The target was a sensor protein from Thermotoga maritima, possibly only one domain of it: METAIITLSKDGRITEWNKKAEQLFGLKKENVLGRRLKDLPDFEEIGSVAESVFENKEPVFLNFYKFGERYFNIRFSPFRNAKTQLLEGVIITIDD
The starting binder was a nanobody, numbered sequentially along the chain shown: QVQLQESGGGLVQAGGSLRLSCAASGSTLSRYFVGWYRQAPGKEREFVATILGYSFTVYADSVKGRFTISRDNAKNTVYLQMNSLKPEDTAVYYCAVSKKGDPRGVRSADYWGQGTQVTVSS

The two are predicted to dock like this:
Amino acid sequence: METAIITLSKDGRITEWNKKAEQLFGLKKENVLGRRLKDLPDFEEIGSVAESVFENKEPVFLNFYKFGERYFNIRFSPFRNAKTQLLEGVIITIDD
Amino acid sequence: QVQLQESGGGLVQAGGSLRLSCAASGSTLSRYFVGWYRQAPGKEREFVATILGYSFTVYADSVKGRFTISRDNAKNTVYLQMNSLKPEDTAVYYCAVSKKGDPRGVRSADYWGQGTQVTVSS
Repeated sequence: METAIITLSKDGRITEWNKKAEQLFGLKKENVLGRRLKDLPDFEEIGSVAESVFENKEPVFLNFYKFGERYFNIRFSPFRNAKTQLLEGVIITIDD
Repeated sequence: QVQLQESGGGLVQAGGSLRLSCAASGSTLSRYFVGWYRQAPGKEREFVATILGYSFTVYADSVKGRFTISRDNAKNTVYLQMNSLKPEDTAVYYCAVSKKGDPRGVRSADYWGQGTQVTVSS
């Protein structure tokens, strides 16, 4: 099963929103890129966890996270620039 | 292994304030969800508030606007500021940490403190 992938910059703005994320959440990539994840409907909590992951530099896993009437397993992973090793943002993977 | 010590409980009149502390040893709290839970006599333990880092906080509906969870990394301590206390807030308050799972879930907690009694009189 394909995984929804959302990538955030260091300031929490969406830099990637794959096809599975479009299908799962009903939001097109072109309408969400550059927006803060926290500002999207129903994503305030997920966005806040991502901010904490960036601050703490440690991955977080949410099992059976309730989102509307659905339950997701969500992984938050900080990632670094390969050349500079500076923390660039957070990758969020979501499985139904 | 994380060891948790709650303090700050006591007897207070309705409308009053208390600040609970959860001090940890054995590991750094900043890497965990740290939550406050409470259990009134004859009731099941219920979620009050949780914090991860400085950016993520979530509260039970019954305490929103009255309680504030915060942290002091230098002291490895998490606080619960309780304002506008009501008799229905009377309970034993527990600090707990979890590494993953539902941030509101009692069942997600890996380590528990021993609890501190809060009694709010009319």
Every structure and every outcome described here was computed, not measured, and no experiment has confirmed any of them.

The first design carried a single change in the binder's third binding loop, CDR3: glycine 101 to histidine. In the parent, here the starting nanobody, Gly101 paired backbone to backbone with the target's Phe61. Owing to histidine 101, the complex was predicted to weaken, and the parent stayed as it was. The model could not place His101 with confidence, so its contacts cannot be read. Glycine has no side chain, and the bulky ring may have needed room that this loop did not offer.

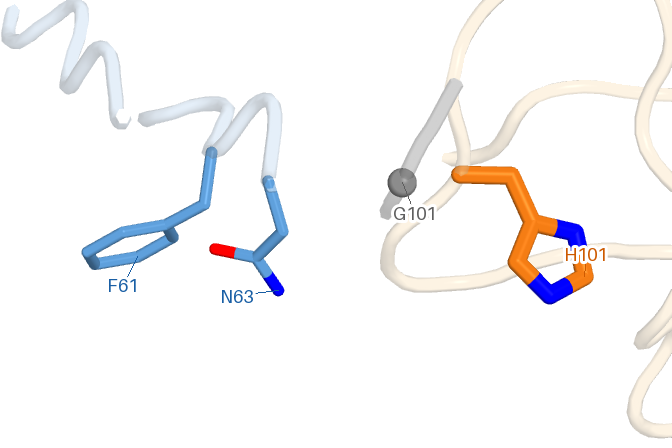
Close-up of glycine 101 to histidine, with the old side chain in gray, the new one in orange and the target's Phe61 and Asn63 in blue. Each close-up shows one of several predicted models, with close polar atoms joined by dashes; the description keeps to bonds found in a majority of the models.

The next design again started from the original nanobody and made three changes together: serine 55 to phenylalanine in CDR2, and glycine 101 to histidine and proline 103 to methionine in CDR3. Ser55 had packed against the target's Glu51 and hydrogen-bonded to Glu55, Gly101 had paired with Phe61, and Pro103 had only grazed Leu62. Carrying these three changes, the binder was probably a far stronger one than the parent, and it became the new parent. His101 now paired through its backbone with Phe61 and Asn63 and lay against Leu62. Met103 paired with Asn63 and packed against Phe64 and Tyr65, while Phe55 made only light contact with Ser48. Methionine's flexible, hydrophobic side chain probably suited those aromatic neighbors, but the three changes were not separated, so none can take the credit alone.

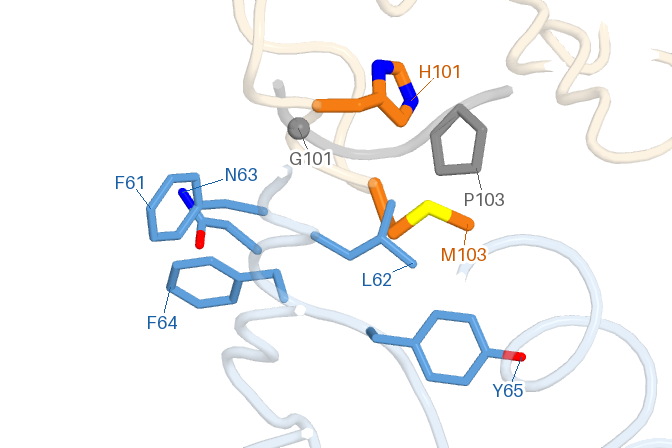
Close-up of glycine 101 to histidine and proline 103 to methionine, with the target's Phe61, Leu62, Asn63, Phe64 and Tyr65.

Three changes followed in the first two loops: serine 30 to phenylalanine, phenylalanine 55 to isoleucine and phenylalanine 56 to leucine. Ser30 had hydrogen-bonded to the target's Asn56 through both backbone and side chain. Phe55 brushed Ser48, and Phe56 packed against Glu45, Val49 and Leu62. The Phe30, Ile55 and Leu56 form of the binder was predicted to grip the target far less tightly, so the parent was kept. None of the three new residues settled into a reliable position. Two aromatic rings and a small polar side chain had gone at once, and any of these losses may have mattered.

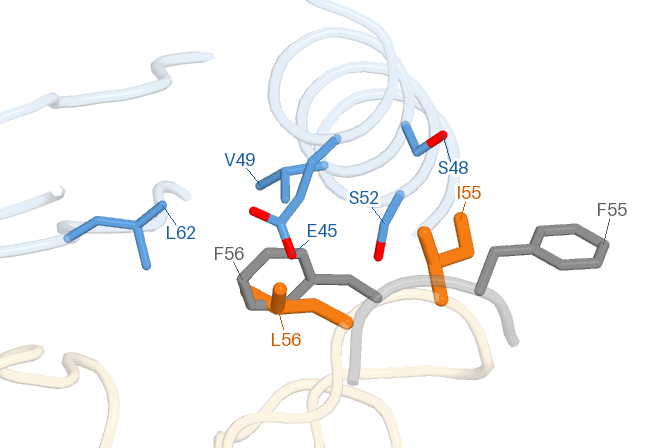
Close-up of phenylalanine 55 to isoleucine and phenylalanine 56 to leucine, with the target's Glu45, Ser48, Val49, Ser52 and Leu62.

Next came one change in CDR2, tyrosine 54 to serine. In the parent, Tyr54 held no steady contact with the target. The binder with serine 54 was expected to bind the target more avidly than the parent, and it took over as the parent. Ser54 hydrogen-bonded to the target's Glu55 through both its backbone and its side chain. Nearby, Leu52 regained a backbone hydrogen bond to Ser52, and Phe55 now packed against Ser48, although Ser30 lost one of its bonds to Asn56. A small hydroxyl side chain probably suited the acidic Glu55 better than a large ring did.

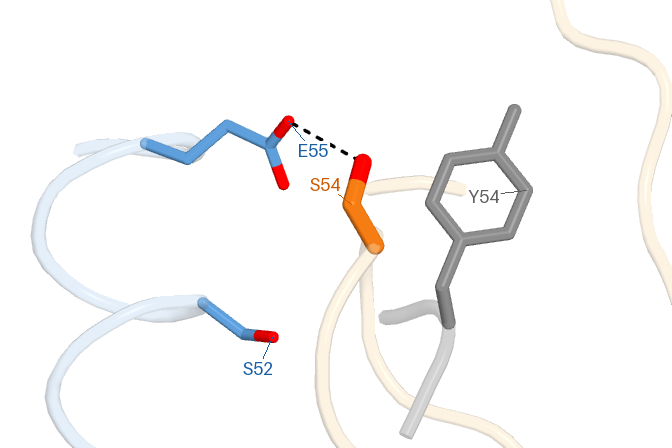
Close-up of tyrosine 54 to serine, with the target's Ser52 and Glu55.

The next design combined phenylalanine 56 to tyrosine in CDR2 with lysine 100 to leucine and histidine 101 to tyrosine in CDR3. Phe56 had packed against the target's Ser48, Val49 and Leu62, and Lys100 against Phe61. His101 had paired with Phe61 and Asn63 and rested on Leu62. Owing to these three changes, the complex was predicted to weaken, and the parent was retained. Yet most contacts survived: Tyr56 even gained a hydrogen bond to Glu45, Leu100 reached Asn63 as well as Phe61, and Tyr101 kept everything His101 had made. Phe33 did lose its packing on Phe61, but the contacts do not clearly explain the result, nor do they show which change was to blame.

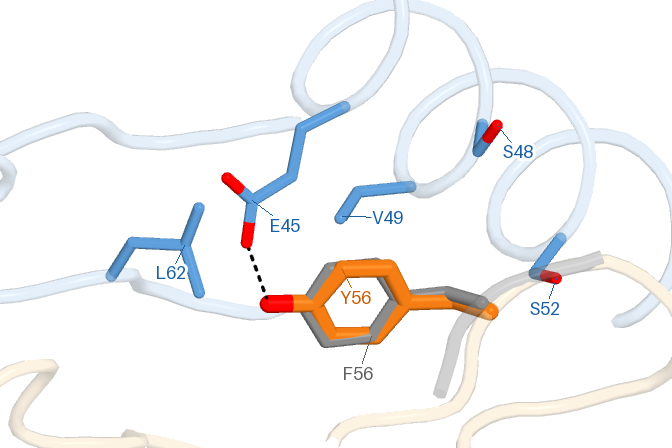
Close-up of phenylalanine 56 to tyrosine, with the target's Glu45, Ser48, Val49, Ser52 and Leu62.

A single change then fell at the edge of CDR2: valine 58 to asparagine. Val58 had made only slight contact with the target's Glu45. Carrying asparagine 58, the binder was probably a far weaker one than the parent, which stayed in place. The model gave no trustworthy placement for Asn58. So light a contact cannot by itself account for so large a drop. The plain difference is that a hydrophobic side chain gave way to a polar one, which may have disturbed the loop more than the contact.

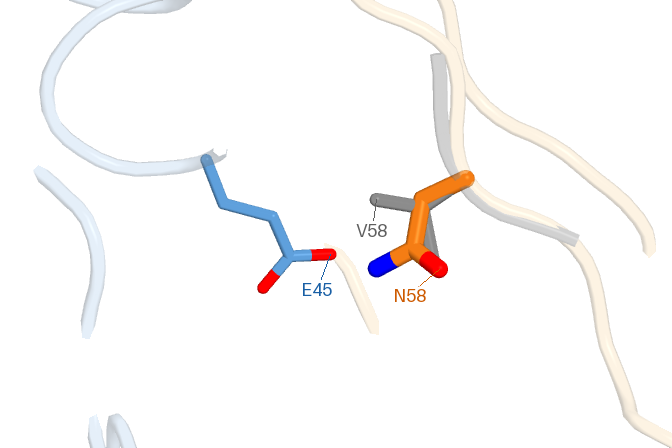
Close-up of valine 58 to asparagine, the variant laid onto the parent's pose, with the target's Glu45.

Also in CDR2, leucine 52 to histidine was tried alone. Leu52 had packed against the target's Ser52 and Val60 and hydrogen-bonded to Ser52 through its backbone. The histidine 52 form of the binder was predicted to grip the target less tightly, and the parent remained. His52 still lay against Val60, but the bond to Ser52 was gone, and so were both of Ser54's hydrogen bonds to Glu55. Histidine is more polar than leucine, and was probably a poorer partner for Val60.

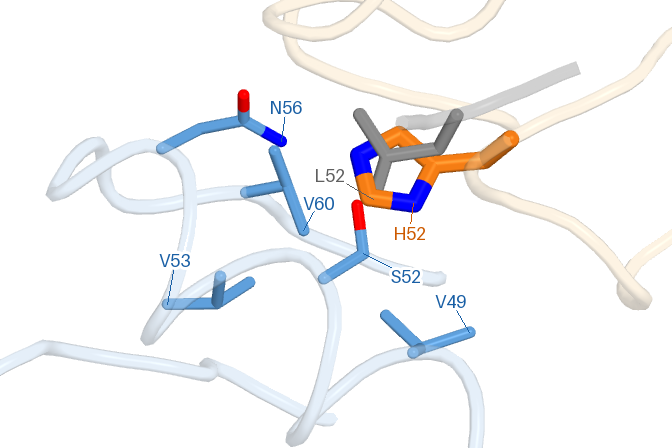
Close-up of leucine 52 to histidine, with the target's Ser52, Val53, Val49, Asn56 and Val60.

In CDR3, the next design changed aspartate 102 to alanine. Asp102 had touched the target's Asn63 and Phe64 only lightly. The binder with alanine 102 was expected to bind the target far less avidly than the parent, so the change was not carried forward. Ala102 still grazed Asn63, but Phe33 lost its packing on Phe61, and Arg104 lost its packing on Phe64. The loss of a negative charge probably mattered more than the few direct contacts suggest.

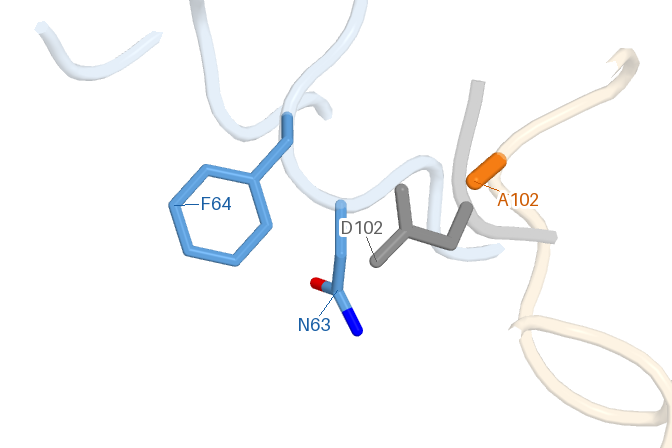
Close-up of aspartate 102 to alanine, with the target's Asn63 and Phe64.

Three loops were then changed at once: arginine 31 to lysine, phenylalanine 55 to glycine and histidine 101 to phenylalanine. Arg31 had packed against the target's Glu58 and formed a salt bridge with it. Phe55 had packed against Ser48, Glu51 and Ser52, with a backbone hydrogen bond to Ser52, and His101 had held Phe61, Leu62 and Asn63. Owing to these changes, the complex was predicted to weaken greatly, and the parent stood. No new residue could be placed reliably. Glycine offers no side chain to replace the ring of Phe55, which is one likely loss among three that cannot be separated.

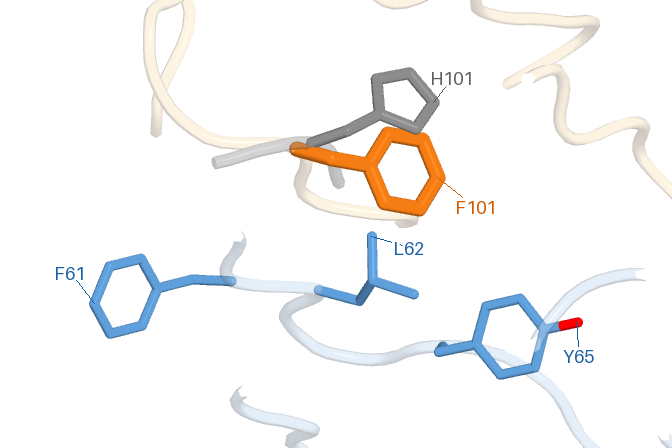
Close-up of histidine 101 to phenylalanine, with the target's Phe61, Leu62 and Tyr65.

Another trio followed: phenylalanine 33 to tryptophan in CDR1, valine 58 to isoleucine in CDR2 and histidine 101 to tyrosine in CDR3. Phe33 had packed against the target's Val60, Phe61 and Leu62, Val58 had skimmed Glu45, and His101 had the contacts already described. Carrying these changes, the binder was probably a far weaker one than the parent, which was kept. The model was unsure where all three new side chains went. Each was larger than the one it replaced, so crowding is a reasonable guess, though not one that can be pinned to a position.

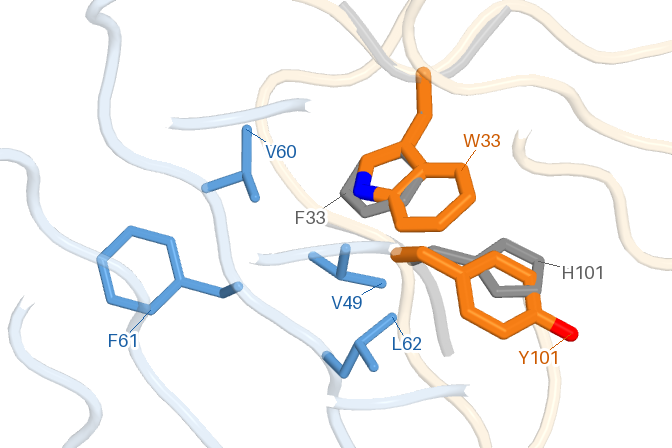
Close-up of phenylalanine 33 to tryptophan and histidine 101 to tyrosine, the variant laid onto the parent's pose, with the target's Val49, Val60, Phe61 and Leu62.

The next design joined arginine 31 to asparagine and phenylalanine 33 to isoleucine in CDR1 with glycine 53 to histidine in CDR2. Arg31 had bridged to the target's Glu58, Phe33 had covered Val60, Phe61 and Leu62, and Gly53 had come close to Ser52, Glu55 and Asn56. The Asn31, Ile33 and His53 form was predicted to grip the target far less tightly, leaving the parent unchanged. Again the new positions were uncertain. Asparagine cannot supply arginine's positive charge opposite Glu58, which may be part of the cause.

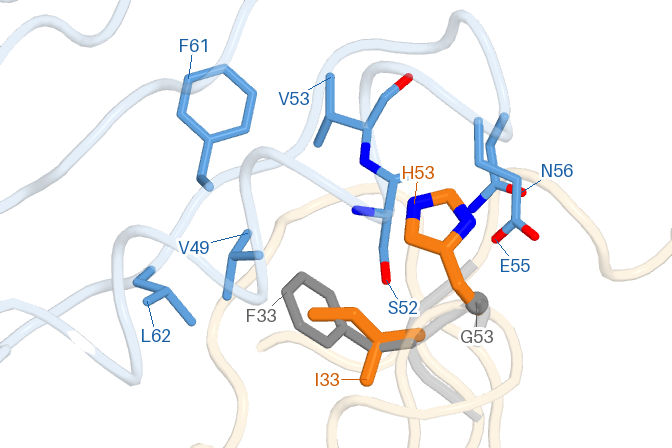
Close-up of phenylalanine 33 to isoleucine and glycine 53 to histidine, the variant laid onto the parent's pose, with target residues including Ser52, Glu55, Asn56, Phe61 and Leu62.

Phenylalanine 33 to tryptophan returned, now with histidine 101 to asparagine and aspartate 102 to tryptophan. The old residues had, respectively, packed against the target's Val60, Phe61 and Leu62, held the Phe61 to Asn63 stretch, and lightly touched Asn63 and Phe64. The binder with these three changes was expected to bind the target far less avidly than the parent, which carried on. No dependable contacts emerged for the new residues. Replacing Asp102 once more removed its negative charge, a likely contributor.

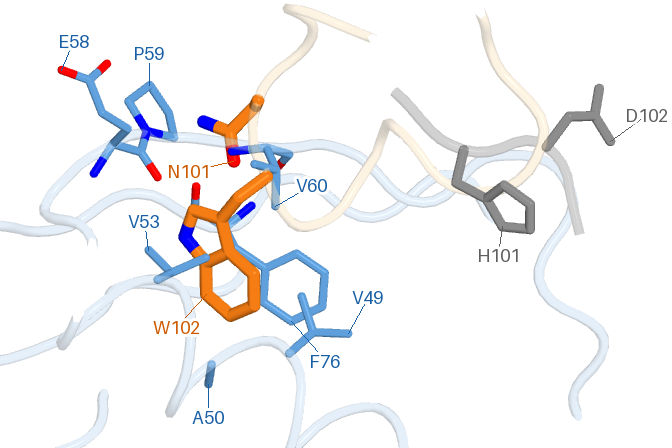
Close-up of histidine 101 to asparagine and aspartate 102 to tryptophan, the variant laid onto the parent's pose, with target residues including Val53, Glu58, Pro59 and Val60.

A single CDR3 change came next, arginine 104 to isoleucine. Arg104 had packed against the target's Phe64. Owing to isoleucine 104, the complex was predicted to weaken greatly, and the parent was not replaced. Ile104 had no clear position. Isoleucine is hydrophobic but shorter than arginine and uncharged, so it probably could not take over the same role.

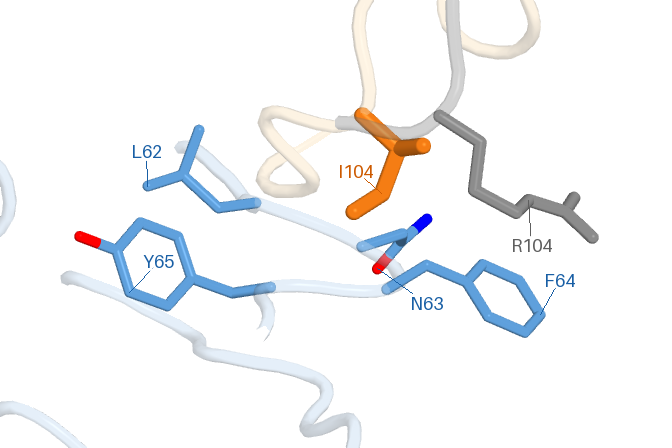
Close-up of arginine 104 to isoleucine, the variant laid onto the parent's pose, with the target's Leu62, Asn63, Phe64 and Tyr65.

Position 102 was then revisited with aspartate 102 to arginine, the old residue again touching Asn63 and Phe64 lightly. Carrying arginine 102, the binder was probably a far weaker one than the parent, which held its place. Arg102 did pack against Phe64, but Phe33 lost Phe61, and the binder's framework residue Arg71 lost a salt bridge to the target's Glu55. Here the charge was reversed rather than removed, which again suggests that a negative charge belonged at this position.

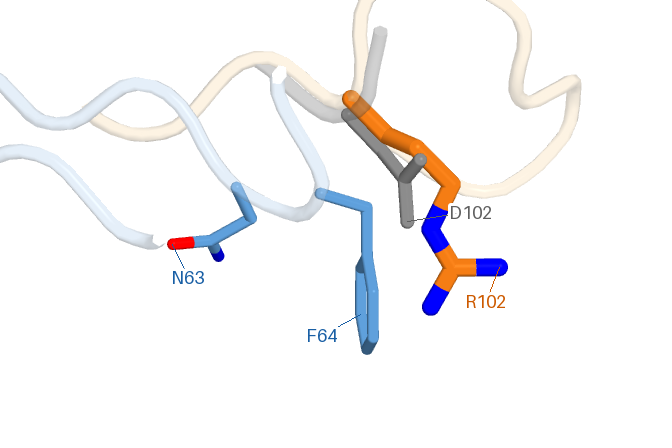
Close-up of aspartate 102 to arginine, with the target's Asn63 and Phe64.

Farther along CDR3, arginine 107 was changed to proline. Arg107 had no steady contact with the target. The proline 107 form of the binder was predicted to grip the target more tightly, and it became the parent. Pro107 made no steady contact either, so direct contacts do not explain the gain. Proline is rigid, and it may have helped hold the loop in shape.

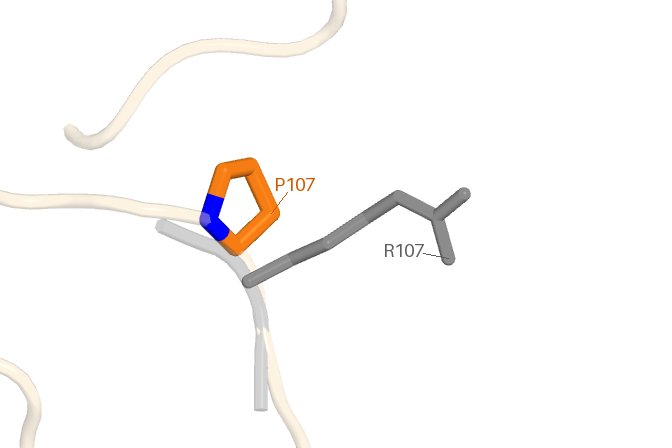
Close-up of arginine 107 to proline, where no target residue lies close enough to be drawn.

Glycine 53 to serine, in CDR2, was tested on this parent. Gly53 had lightly touched the target's Ser52, Glu55 and Asn56. The binder with serine 53 was expected to bind the target less avidly than the parent, so glycine stayed. Ser53 touched only Ser52. Phe56 gained packing on Leu62, but Leu52 lost its backbone bond to Ser52, and Ser54 lost both hydrogen bonds to Glu55. Even a small added side chain may have been too much here.

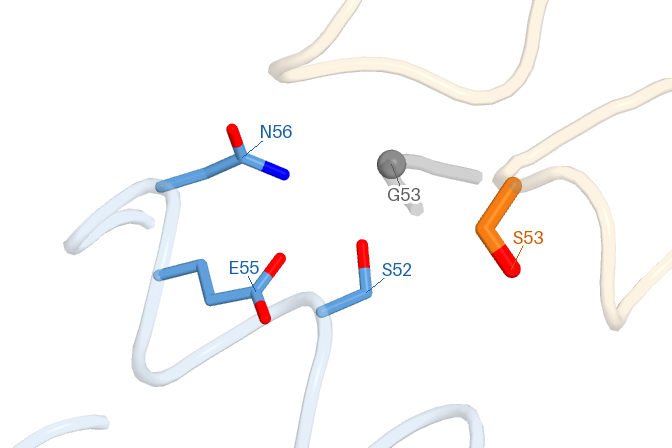
Close-up of glycine 53 to serine, with the target's Ser52, Glu55 and Asn56.

The best design of the series therefore carried serine 54, phenylalanine 55, histidine 101, methionine 103 and proline 107, and was predicted to bind far more strongly than the starting nanobody: QVQLQESGGGLVQAGGSLRLSCAASGSTLSRYFVGWYRQAPGKEREFVATILGSFFTVYADSVKGRFTISRDNAKNTVYLQMNSLKPEDTAVYYCAVSKKHDMRGVPSADYWGQGTQVTVSS

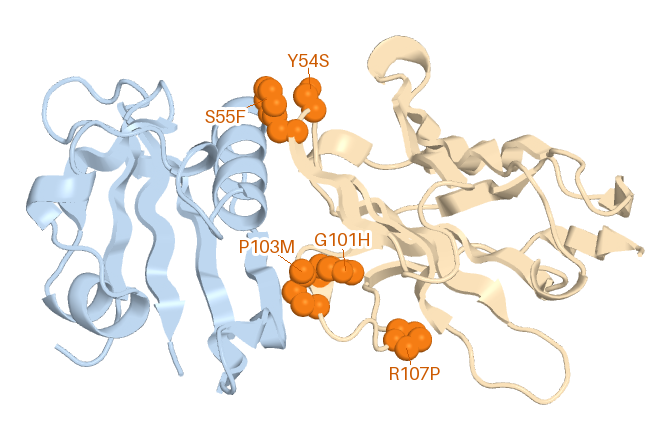
The whole complex, with the target in pale blue, the binder in pale orange and the side chains that differ from the start as orange spheres.

Taken together, the predictions favored a binder whose CDR2 sat against the target's helices while CDR3 ran along the strand from Phe61 to Tyr65. In CDR2, they favored leucine at 52, a bare glycine at 53 and a small hydroxyl side chain at 54, facing Glu55. Aromatic residues at 55 and 56 appeared in the best design, but every change there was made in company, so that preference is less certain. Valine at 58 was best left alone, despite its slight contact.

In CDR3, the predictions favored keeping a negative charge at 102 and arginine at 104. Histidine at 101 did poorly alone and well only alongside Phe55 and Met103, so it should be judged with its neighbors. Met103 offered a flexible, hydrophobic surface to Phe64 and Tyr65, and proline at 107 helped without touching the target. In CDR1, Arg31 opposite Glu58 and Phe33 over Val60, Phe61 and Leu62 looked worth keeping, though they too were only ever changed in groups. What the predictions advised against most clearly was a side chain at 53, a polar one at 52 or 58, and the loss of charge at 102 or 104.